The target is a response regulator, a protein with a CheY-like receiver domain and a winged-helix DNA-binding domain, represented here by its receiver domain. The site is a helical surface and a neighbouring loop, where a hydrophobic patch lies beside acidic residues.

Target sequence: MASVLVIEDNEDNLELIRFILEAHGYRVDHAASGLEGVARALTLIPDFILLDIQLPDIDGEEVLRRIREQEAGRHIPIIAVTSYAMSGDRERLLAAGCNGYIEKPIDPYTIIGQIMMVVSQSYDKS

Starting minibinder, 86 residues: SKPLSKKELEEVLADLKFVLEEVEKGGDSEEVIHILDRIKHKSVILTLLLYMFKVAVKTGSEAFFRRFRRLVRREIRHIERQLAAM

Backbone model:
């Protein structure tokens, strides 16, 4: 059973993504803040991370940086979940260390396919 | 995403109360789906409610129906608090 860490402070967004992931057989762990997210990522070493960029304590780019500076976190696939849908935002997130992105609002019928595309591309490039 | 108006909140509230009553009495699943489909775009939770209900119906899972009813009750309370603050 693949494991996922969801870093998301909004309880409605969490409820949606947790339900979808659990319905598709994932084991889901959760962090409600960026700092908790960094700590849990480095402790749990999940198979991948869904990271909301807009967080209450530190922004998602800072979360990316802190995870990637640790050896244990250098290779975990990280998918950004973002309202930043402009093309320049995409390049900036990839440069900051994410492996892909998903635009809000989350579509329950397509999100698993979007995740699988990013995760498969991450280890095809290794 | 734009906040819902008072009128929209009142309409969603009435719809959710109807949905809860229909589900609790084992009523018409197609009518529940129709109502939720009409309002799904108004919030993330309403999108989830439609998806969750469809999964519960497809699987026949009592656990998913219980989770669905719990979420509907929670959303009703949330909307009632929003209306009281207006």
């Amino acid at each position: 059973m693949a494991s996922v860490l969801v870093i998301e402070d909004n309880e409605d967004n969490l409820e949606l993504i947790r339900f979808i992931l659990e319905a598709h057989g994932y084991r889901v762990d959760h962090a409600a803040s960026g700092l908790e997210g960094v700590a849990r990522a480095l402790t749990l070493i999940p198979d991948f991370i869904l990271l909301d960029i807009q967080l209450p304590d530190i922004d998602g780019e800072e979360v990316l940086r802190r995870i990637r500076e640790q050896e244990a976190g250098r290779h975990i696939p990280i998918i950004a979940v973002t309202s930043y849908a402009m093309s320049g935002d995409r390049e900036r997130l990839l440069a900051a260390g994410c492996n892909g992105y998903i635009e809000k609002p989350i579509d329950p019928y397509t999100i698993i396919g979007q995740i699988m595309m990013v995760v498969s591309q991450s280890y095809d490039k290794s | 995403s734009k906040p819902l108006s008072k009128k929209e909140l009142e309409e969603v509230l009435a719809d959710l109360k109807f949905v809860l009553e229909e589900v609790e009495k084992g009523g018409d699943s197609e009518e529940v789906i129709h109502i939720l489909d009409r309002i799904k775009h108004k919030s993330v939770i309403l999108t989830l409610l439609l998806y969750m209900f469809k999964v519960a119906v497809k699987t026949g899972s009592e656990a998913f129906f219980r989770r669905f009813r719990r979420l509907v009750r929670r959303e009703i309370r949330h909307i009632e608090r929003q209306l009281a603050a207006m």

All structures and binding outcomes here are computed by a model, and none is measured.

The patch includes target Leu16, Phe19 and Ile20 on the helix and Pro108 and Tyr109 in the loop, with Glu11, Asp12, Glu15 and Glu22 alongside. The binder meets it with its third and fourth helices. Each candidate is compared with the parent sequence, the best design so far, and every substitution is in the binder.

Problem 1. Is predicted binding gained or reduced with p.Tyr51Arg?

Solution. Greatly reduced. On the binder's third helix, Tyr51 lies against target Phe19, Ile20, Pro108 and Tyr109, spanning helix and loop. With arginine, the binder cannot be placed reliably. A flexible, charged side chain is probably a poor replacement for an aromatic ring on this hydrophobic surface.

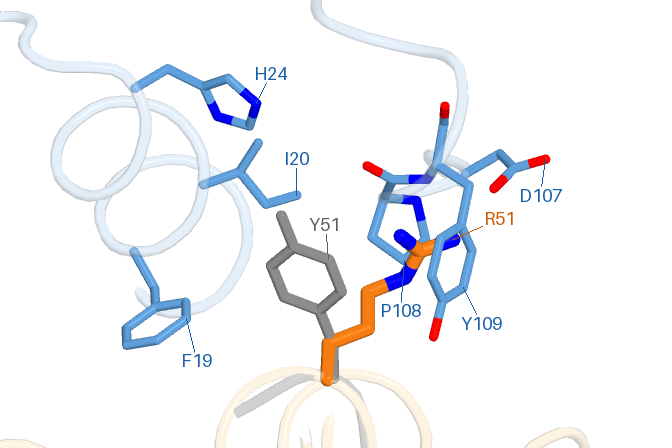
Binder p.Tyr51Arg is overlaid on the parent pose near target Phe19, Ile20, Pro108 and Tyr109, with the old side chain gray, the new one orange and target residues blue. Only one of the repeated predictions is pictured each time, with dashes for its possible hydrogen bonds; a bond that most other predictions lack is treated as absent in the text.

Problem 2. Which label fits the predicted effect of p.Leu48His: beneficial, detrimental or neutral?

Solution. Strongly detrimental. Binder Leu48, a helical turn from Tyr51, nestles against target Glu15, Leu16 and Phe19. The histidine candidate has no dependable bound arrangement, suggesting that a polar ring cannot reproduce leucine's nonpolar packing.

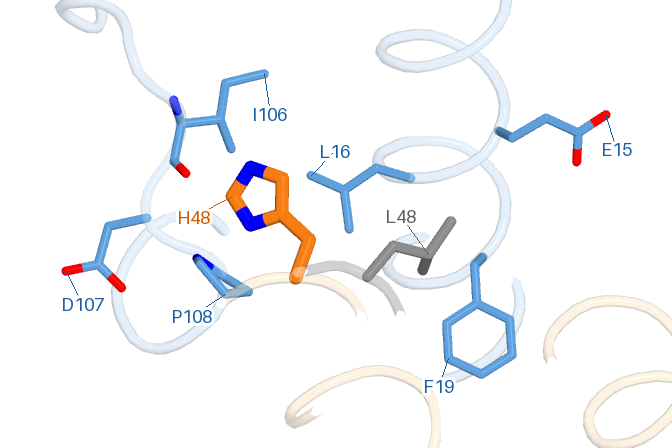
Binder p.Leu48His is shown with target Glu15, Leu16 and Phe19.

Problem 3. If p.Arg74His were the only difference from the parent sequence, would modelled binding remain the same?

Solution. No, it would fall sharply. From the binder's fourth helix, Arg74 forms salt bridges with target Glu11, Asp12 and Glu15. Histidine is shorter and mostly uncharged, so it probably cannot maintain them, and the binder's placement becomes uncertain.

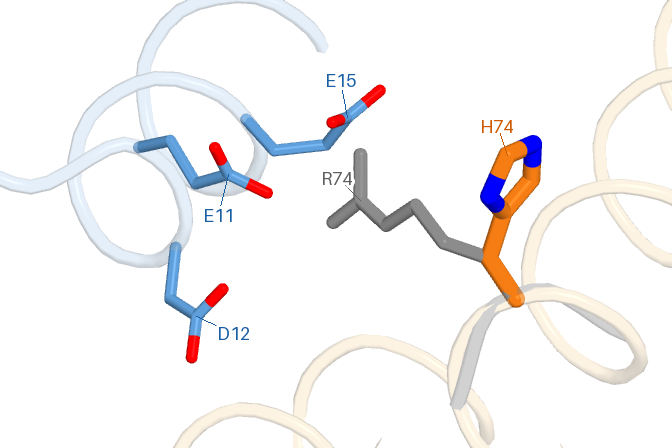
Binder p.Arg74His is overlaid on the parent pose beside target Glu11, Asp12 and Glu15.

Problem 4. Does p.Val44Met reduce the binder's predicted affinity for the target?

Solution. Yes, by a wide margin. Val44, on the binder's third helix, rests against target Asp12 and Leu16. Methionine yields no convincing complex. It is also hydrophobic, so the likely difficulty is its greater length in a space that suits compact valine.

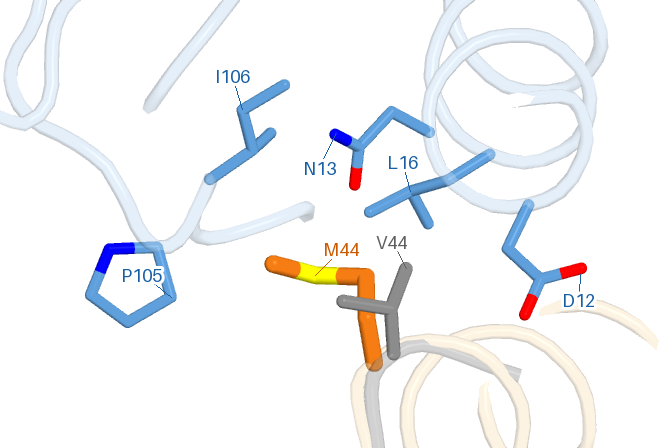
Binder p.Val44Met is overlaid on the parent pose near target Asp12, Asn13 and Leu16.

Problem 5. Is modelled binding gained or reduced with p.Val44Tyr + p.Arg74Ser?

Solution. Heavily reduced, with no reliable pose. Tyrosine may crowd target Asp12 and Leu16, where valine fits, while serine removes the charge that pairs with the target's acidic cluster. Either could account for the loss, and this candidate does not separate them.

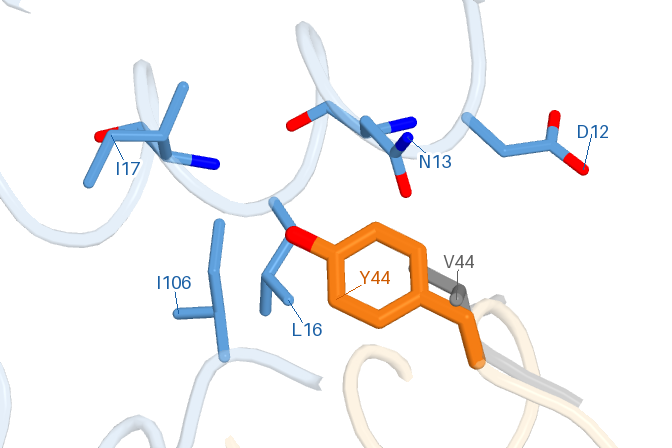
Binder p.Val44Tyr is overlaid on the parent pose near target Asp12, Asn13 and Leu16.

Problem 6. Is p.His34Glu + p.Leu71Val predicted to be beneficial, detrimental or neutral?

Solution. Beneficial, and both substitutions enter the parent sequence. Position 34, on the binder's second helix, makes no consistent target contact as either residue. Position 71, on the fourth, only grazes target Glu15 before and after. The contacts do not explain the gain, and neither substitution can take the credit alone.

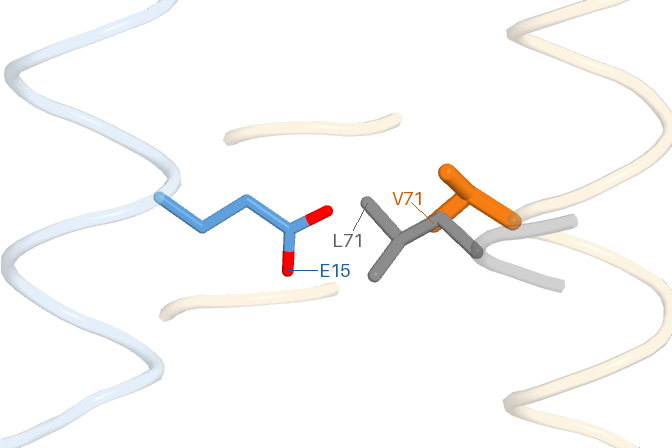
Binder p.Leu71Val is shown with target Glu15.

Problem 7. With p.Leu48Ala as the only change to the parent sequence, would predicted binding stay the same?

Solution. No, it would drop steeply. Alanine's methyl group probably cannot fill the space leucine occupies against target Glu15, Leu16 and Phe19, and the binder loses its well-defined placement. Being nonpolar is apparently not enough here.

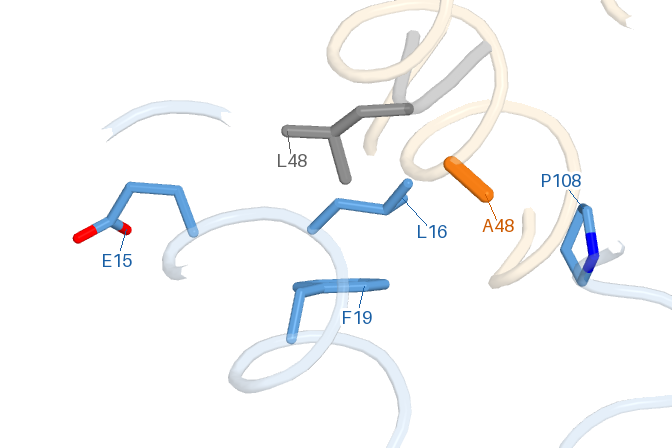
Binder p.Leu48Ala is shown with target Glu15, Leu16 and Phe19.

Problem 8. Does p.Phe64Trp lower the computed affinity?

Solution. Yes, severely. Phe64 reaches from the binder's fourth helix to target Phe19. Tryptophan preserves aromatic character but gives no trustworthy pose. Its larger ring system may not fit among the other binder side chains gathered around that target residue.

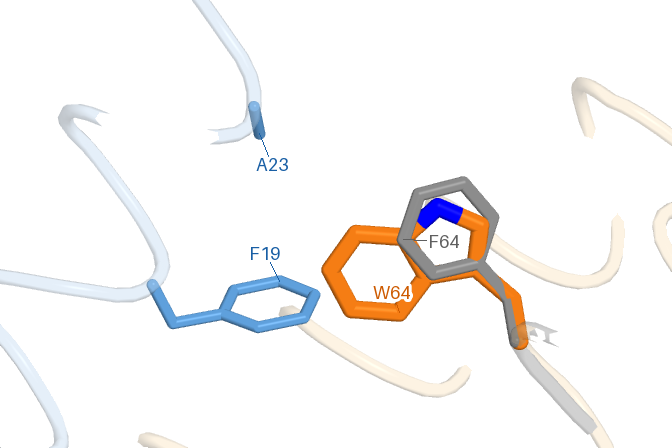
Binder p.Phe64Trp is overlaid on the parent pose beside target Phe19 and Ala23.

Problem 9. Is predicted binding gained or reduced with p.Tyr51Met + p.Phe64Ile?

Solution. Greatly reduced. Both original binder rings touch target Phe19, and Tyr51 also reaches the target loop. Their replacements leave the complex uncertain despite being hydrophobic. Flat aromatic surfaces may matter, although the share of each substitution is unknown.

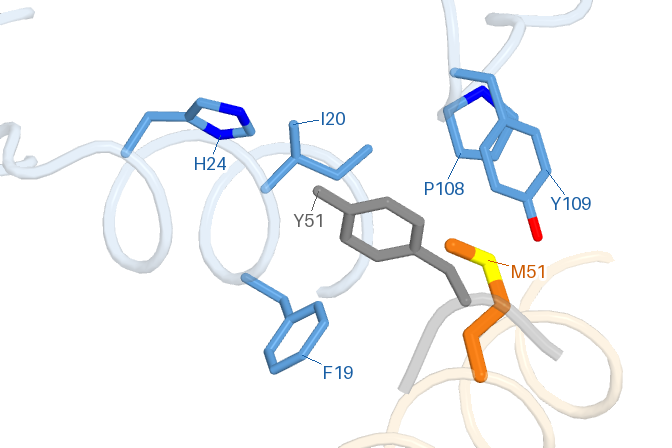
Binder p.Tyr51Met is shown with target Phe19, Ile20, Pro108 and Tyr109.

Problem 10. Which describes the modelled effect of p.Met52Val: beneficial, detrimental or neutral?

Solution. Highly detrimental. Met52, on the binder's third helix, leans on target Phe19, whereas the valine candidate has no clear binding position. Valine may be too short to reach the ring, and its branching near the backbone is also less favorable in a helix.

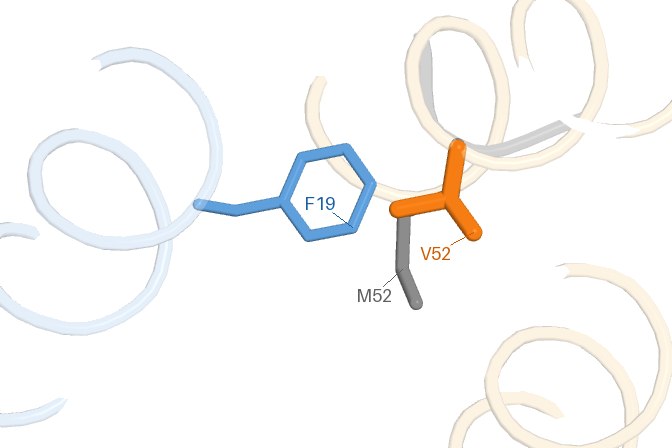
Binder p.Met52Val is overlaid on the parent pose beside target Phe19.

Problem 11. If p.Leu50Ile + p.Arg67Phe were the only differences from the parent sequence, would computed binding remain the same?

Solution. No, it would decrease greatly. Binder Leu50, on the third helix, just brushes target Tyr109, while binder Arg67, on the fourth, lies against target Phe19. No credible pose remains after the changes. Putting a rigid, neutral ring in place of a positive side chain near target Glu22 may be costly, but isoleucine could contribute too.

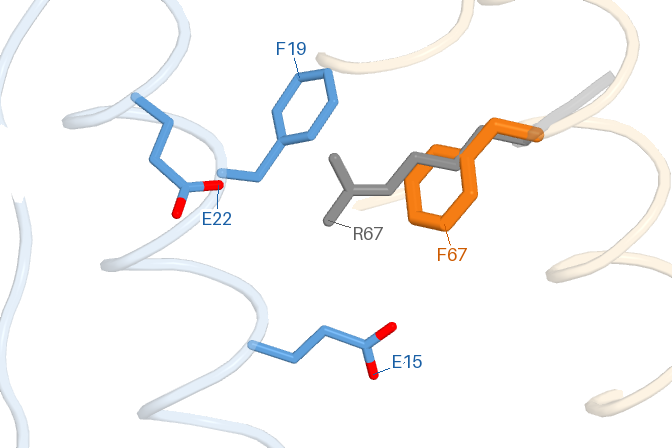
Binder p.Arg67Phe is overlaid on the parent pose near target Glu15, Phe19 and Glu22.

Problem 12. Does p.Arg74Val reduce the expected affinity?

Solution. Yes, drastically. In the current parent sequence, Arg74 forms a salt bridge with target Glu15. Valine cannot make one, and the binder's position becomes unreliable. Together with the histidine result, this suggests a need for both reach and positive charge.

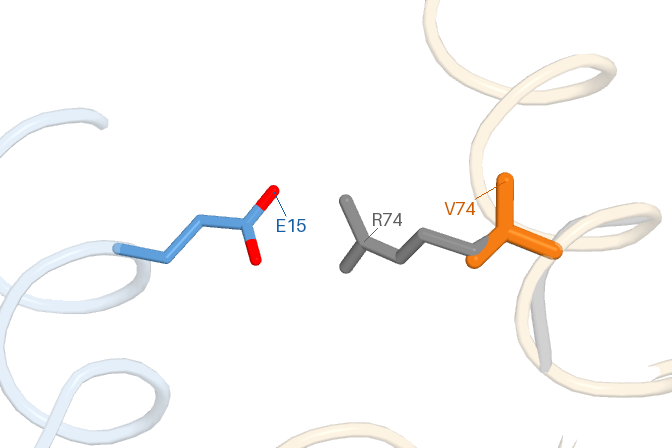
Binder p.Arg74Val is overlaid on the parent pose beside target Glu15.

Problem 13. Is modelled binding gained or reduced with p.Tyr51Arg + p.Lys54Ala?

Solution. Sharply reduced. In the parent sequence, Tyr51 covers the hydrophobic patch and Lys54, a turn further along, rests on target Tyr109. The candidate cannot be docked with confidence. Since p.Tyr51Arg alone is very damaging in the starting design, it may suffice here, leaving the effect of p.Lys54Ala unresolved.

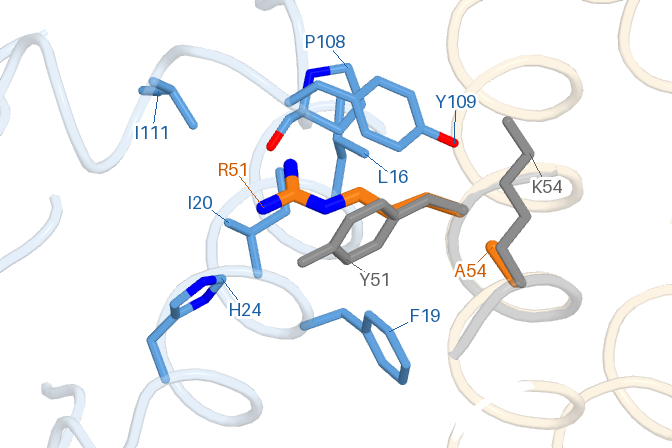
Binder p.Tyr51Arg + p.Lys54Ala is overlaid on the parent pose near target Phe19, Ile20, Pro108 and Tyr109.

Problem 14. Which label fits the predicted effect of p.Lys2Pro: beneficial, detrimental or neutral?

Solution. Beneficial, so it joins the parent sequence. Position 2 lies in a loop at the binder's amino terminus, where neither lysine nor proline keeps a contact with the target. Proline might stiffen that end of the chain, but the interface offers no explanation.

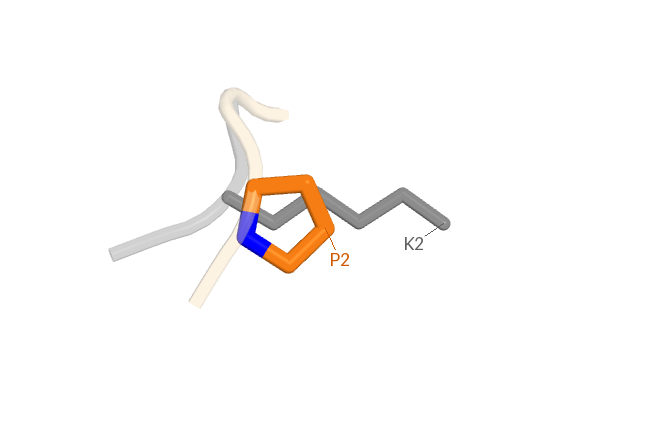
Binder p.Lys2Pro is shown, with no target residue close enough to draw.

Problem 15. If p.Leu50Ala were the only change, would predicted binding remain the same?

Solution. No, it would increase, and the substitution is carried forward. Binder Leu50 makes only glancing contact with target Tyr109, and alanine has no persistent target contact. No new interaction at this position explains the gain. A small, helix-favoring residue may simply leave more room beside the target loop.

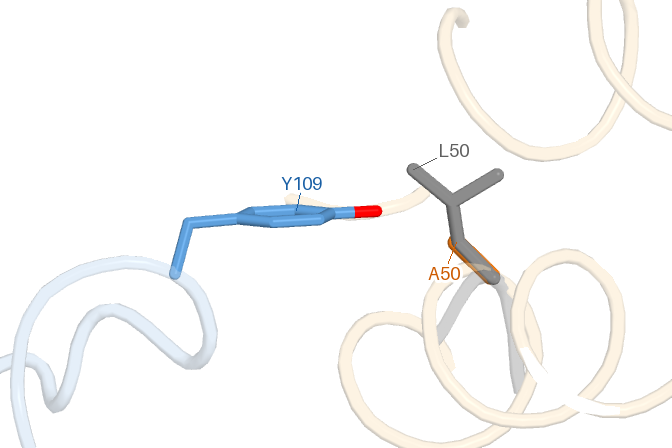
Binder p.Leu50Ala is shown with target Tyr109.

Problem 16. Does p.Leu48Arg reduce the binder's modelled affinity?

Solution. Yes, greatly. Leucine's packing against target Glu15, Leu16 and Phe19 gives way to an ill-defined complex. Arginine could in principle pair with the glutamate, but burying a long, charged side chain beside the hydrophobic residues probably costs more than that would return.

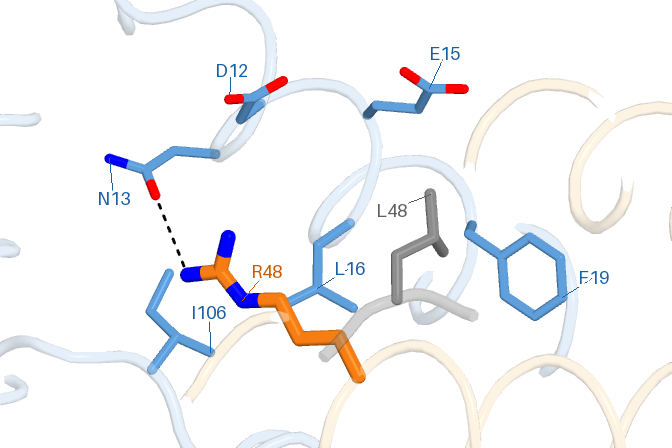
Binder p.Leu48Arg is shown with target Asp12, Glu15, Leu16 and Phe19.

Problem 17. Is predicted binding gained or reduced with p.Leu48Phe?

Solution. Reduced, though less severely than with the other replacements for binder Leu48. The pose shifts: phenylalanine keeps target Leu16 but trades Glu15 and Phe19 for Ile20, Ile106 and Pro108. Binder Val44 leaves target Asp12 and Leu16 for Pro105, binder Ile45 moves from target Asp12 to Leu16, and binder Thr47 picks up target Tyr109. The larger hydrophobic ring seems to fit only by moving the binder into a less favorable arrangement.

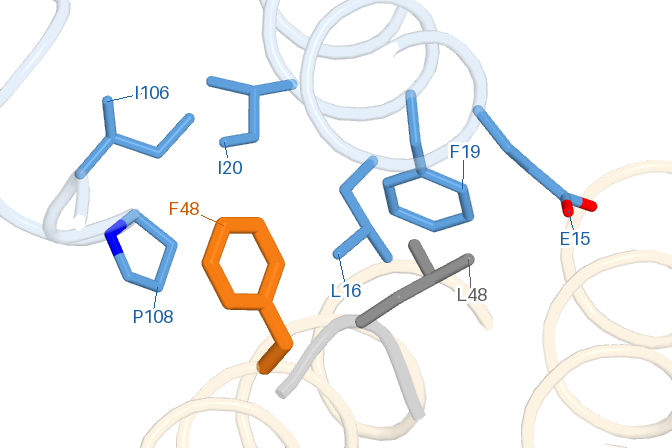
Binder p.Leu48Phe is shown with target Glu15, Leu16, Phe19, Ile20, Ile106 and Pro108.

The best design overall is candidate 15, which carries p.Lys2Pro + p.His34Glu + p.Leu50Ala + p.Leu71Val. Its predicted binding is far better than that of the starting design, and its interface is modelled with confidence.

Final sequence: SPPLSKKELEEVLADLKFVLEEVEKGGDSEEVIEILDRIKHKSVILTLLAYMFKVAVKTGSEAFFRRFRRVVRREIRHIERQLAAM

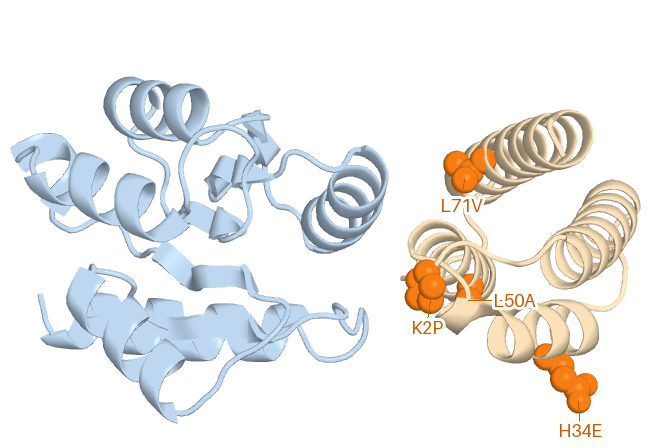
The whole final complex is shown with the target pale blue, the binder pale orange and the side chains that differ from the start as orange spheres.

The predictions favor a binder that fits closely around target Leu16 and Phe19 and extends to Pro108 and Tyr109. On the binder, that means compact valine at 44, medium-sized nonpolar leucine at 48, aromatic tyrosine at 51, long and flexible methionine at 52, and phenylalanine rather than a larger ring at 64. At the acidic edge, they favor a long, positive side chain at 74, where arginine pairs with target Glu15.

Other binder residues complete the final interface, though none is tested alone. Ile45 meets target Asp12, Thr47 meets target Leu16 and Pro108, Val55 and Arg67 help surround target Phe19, and Lys54 forms a hydrogen bond with target Tyr109.

The changes to avoid are polar or charged replacements in the hydrophobic centre, resizing of its closely fitted side chains, and loss of the charge at binder position 74. The predictions favor keeping those contacts intact and making adjustments, such as a small residue at position 50, where the binder touches the target lightly or not at all.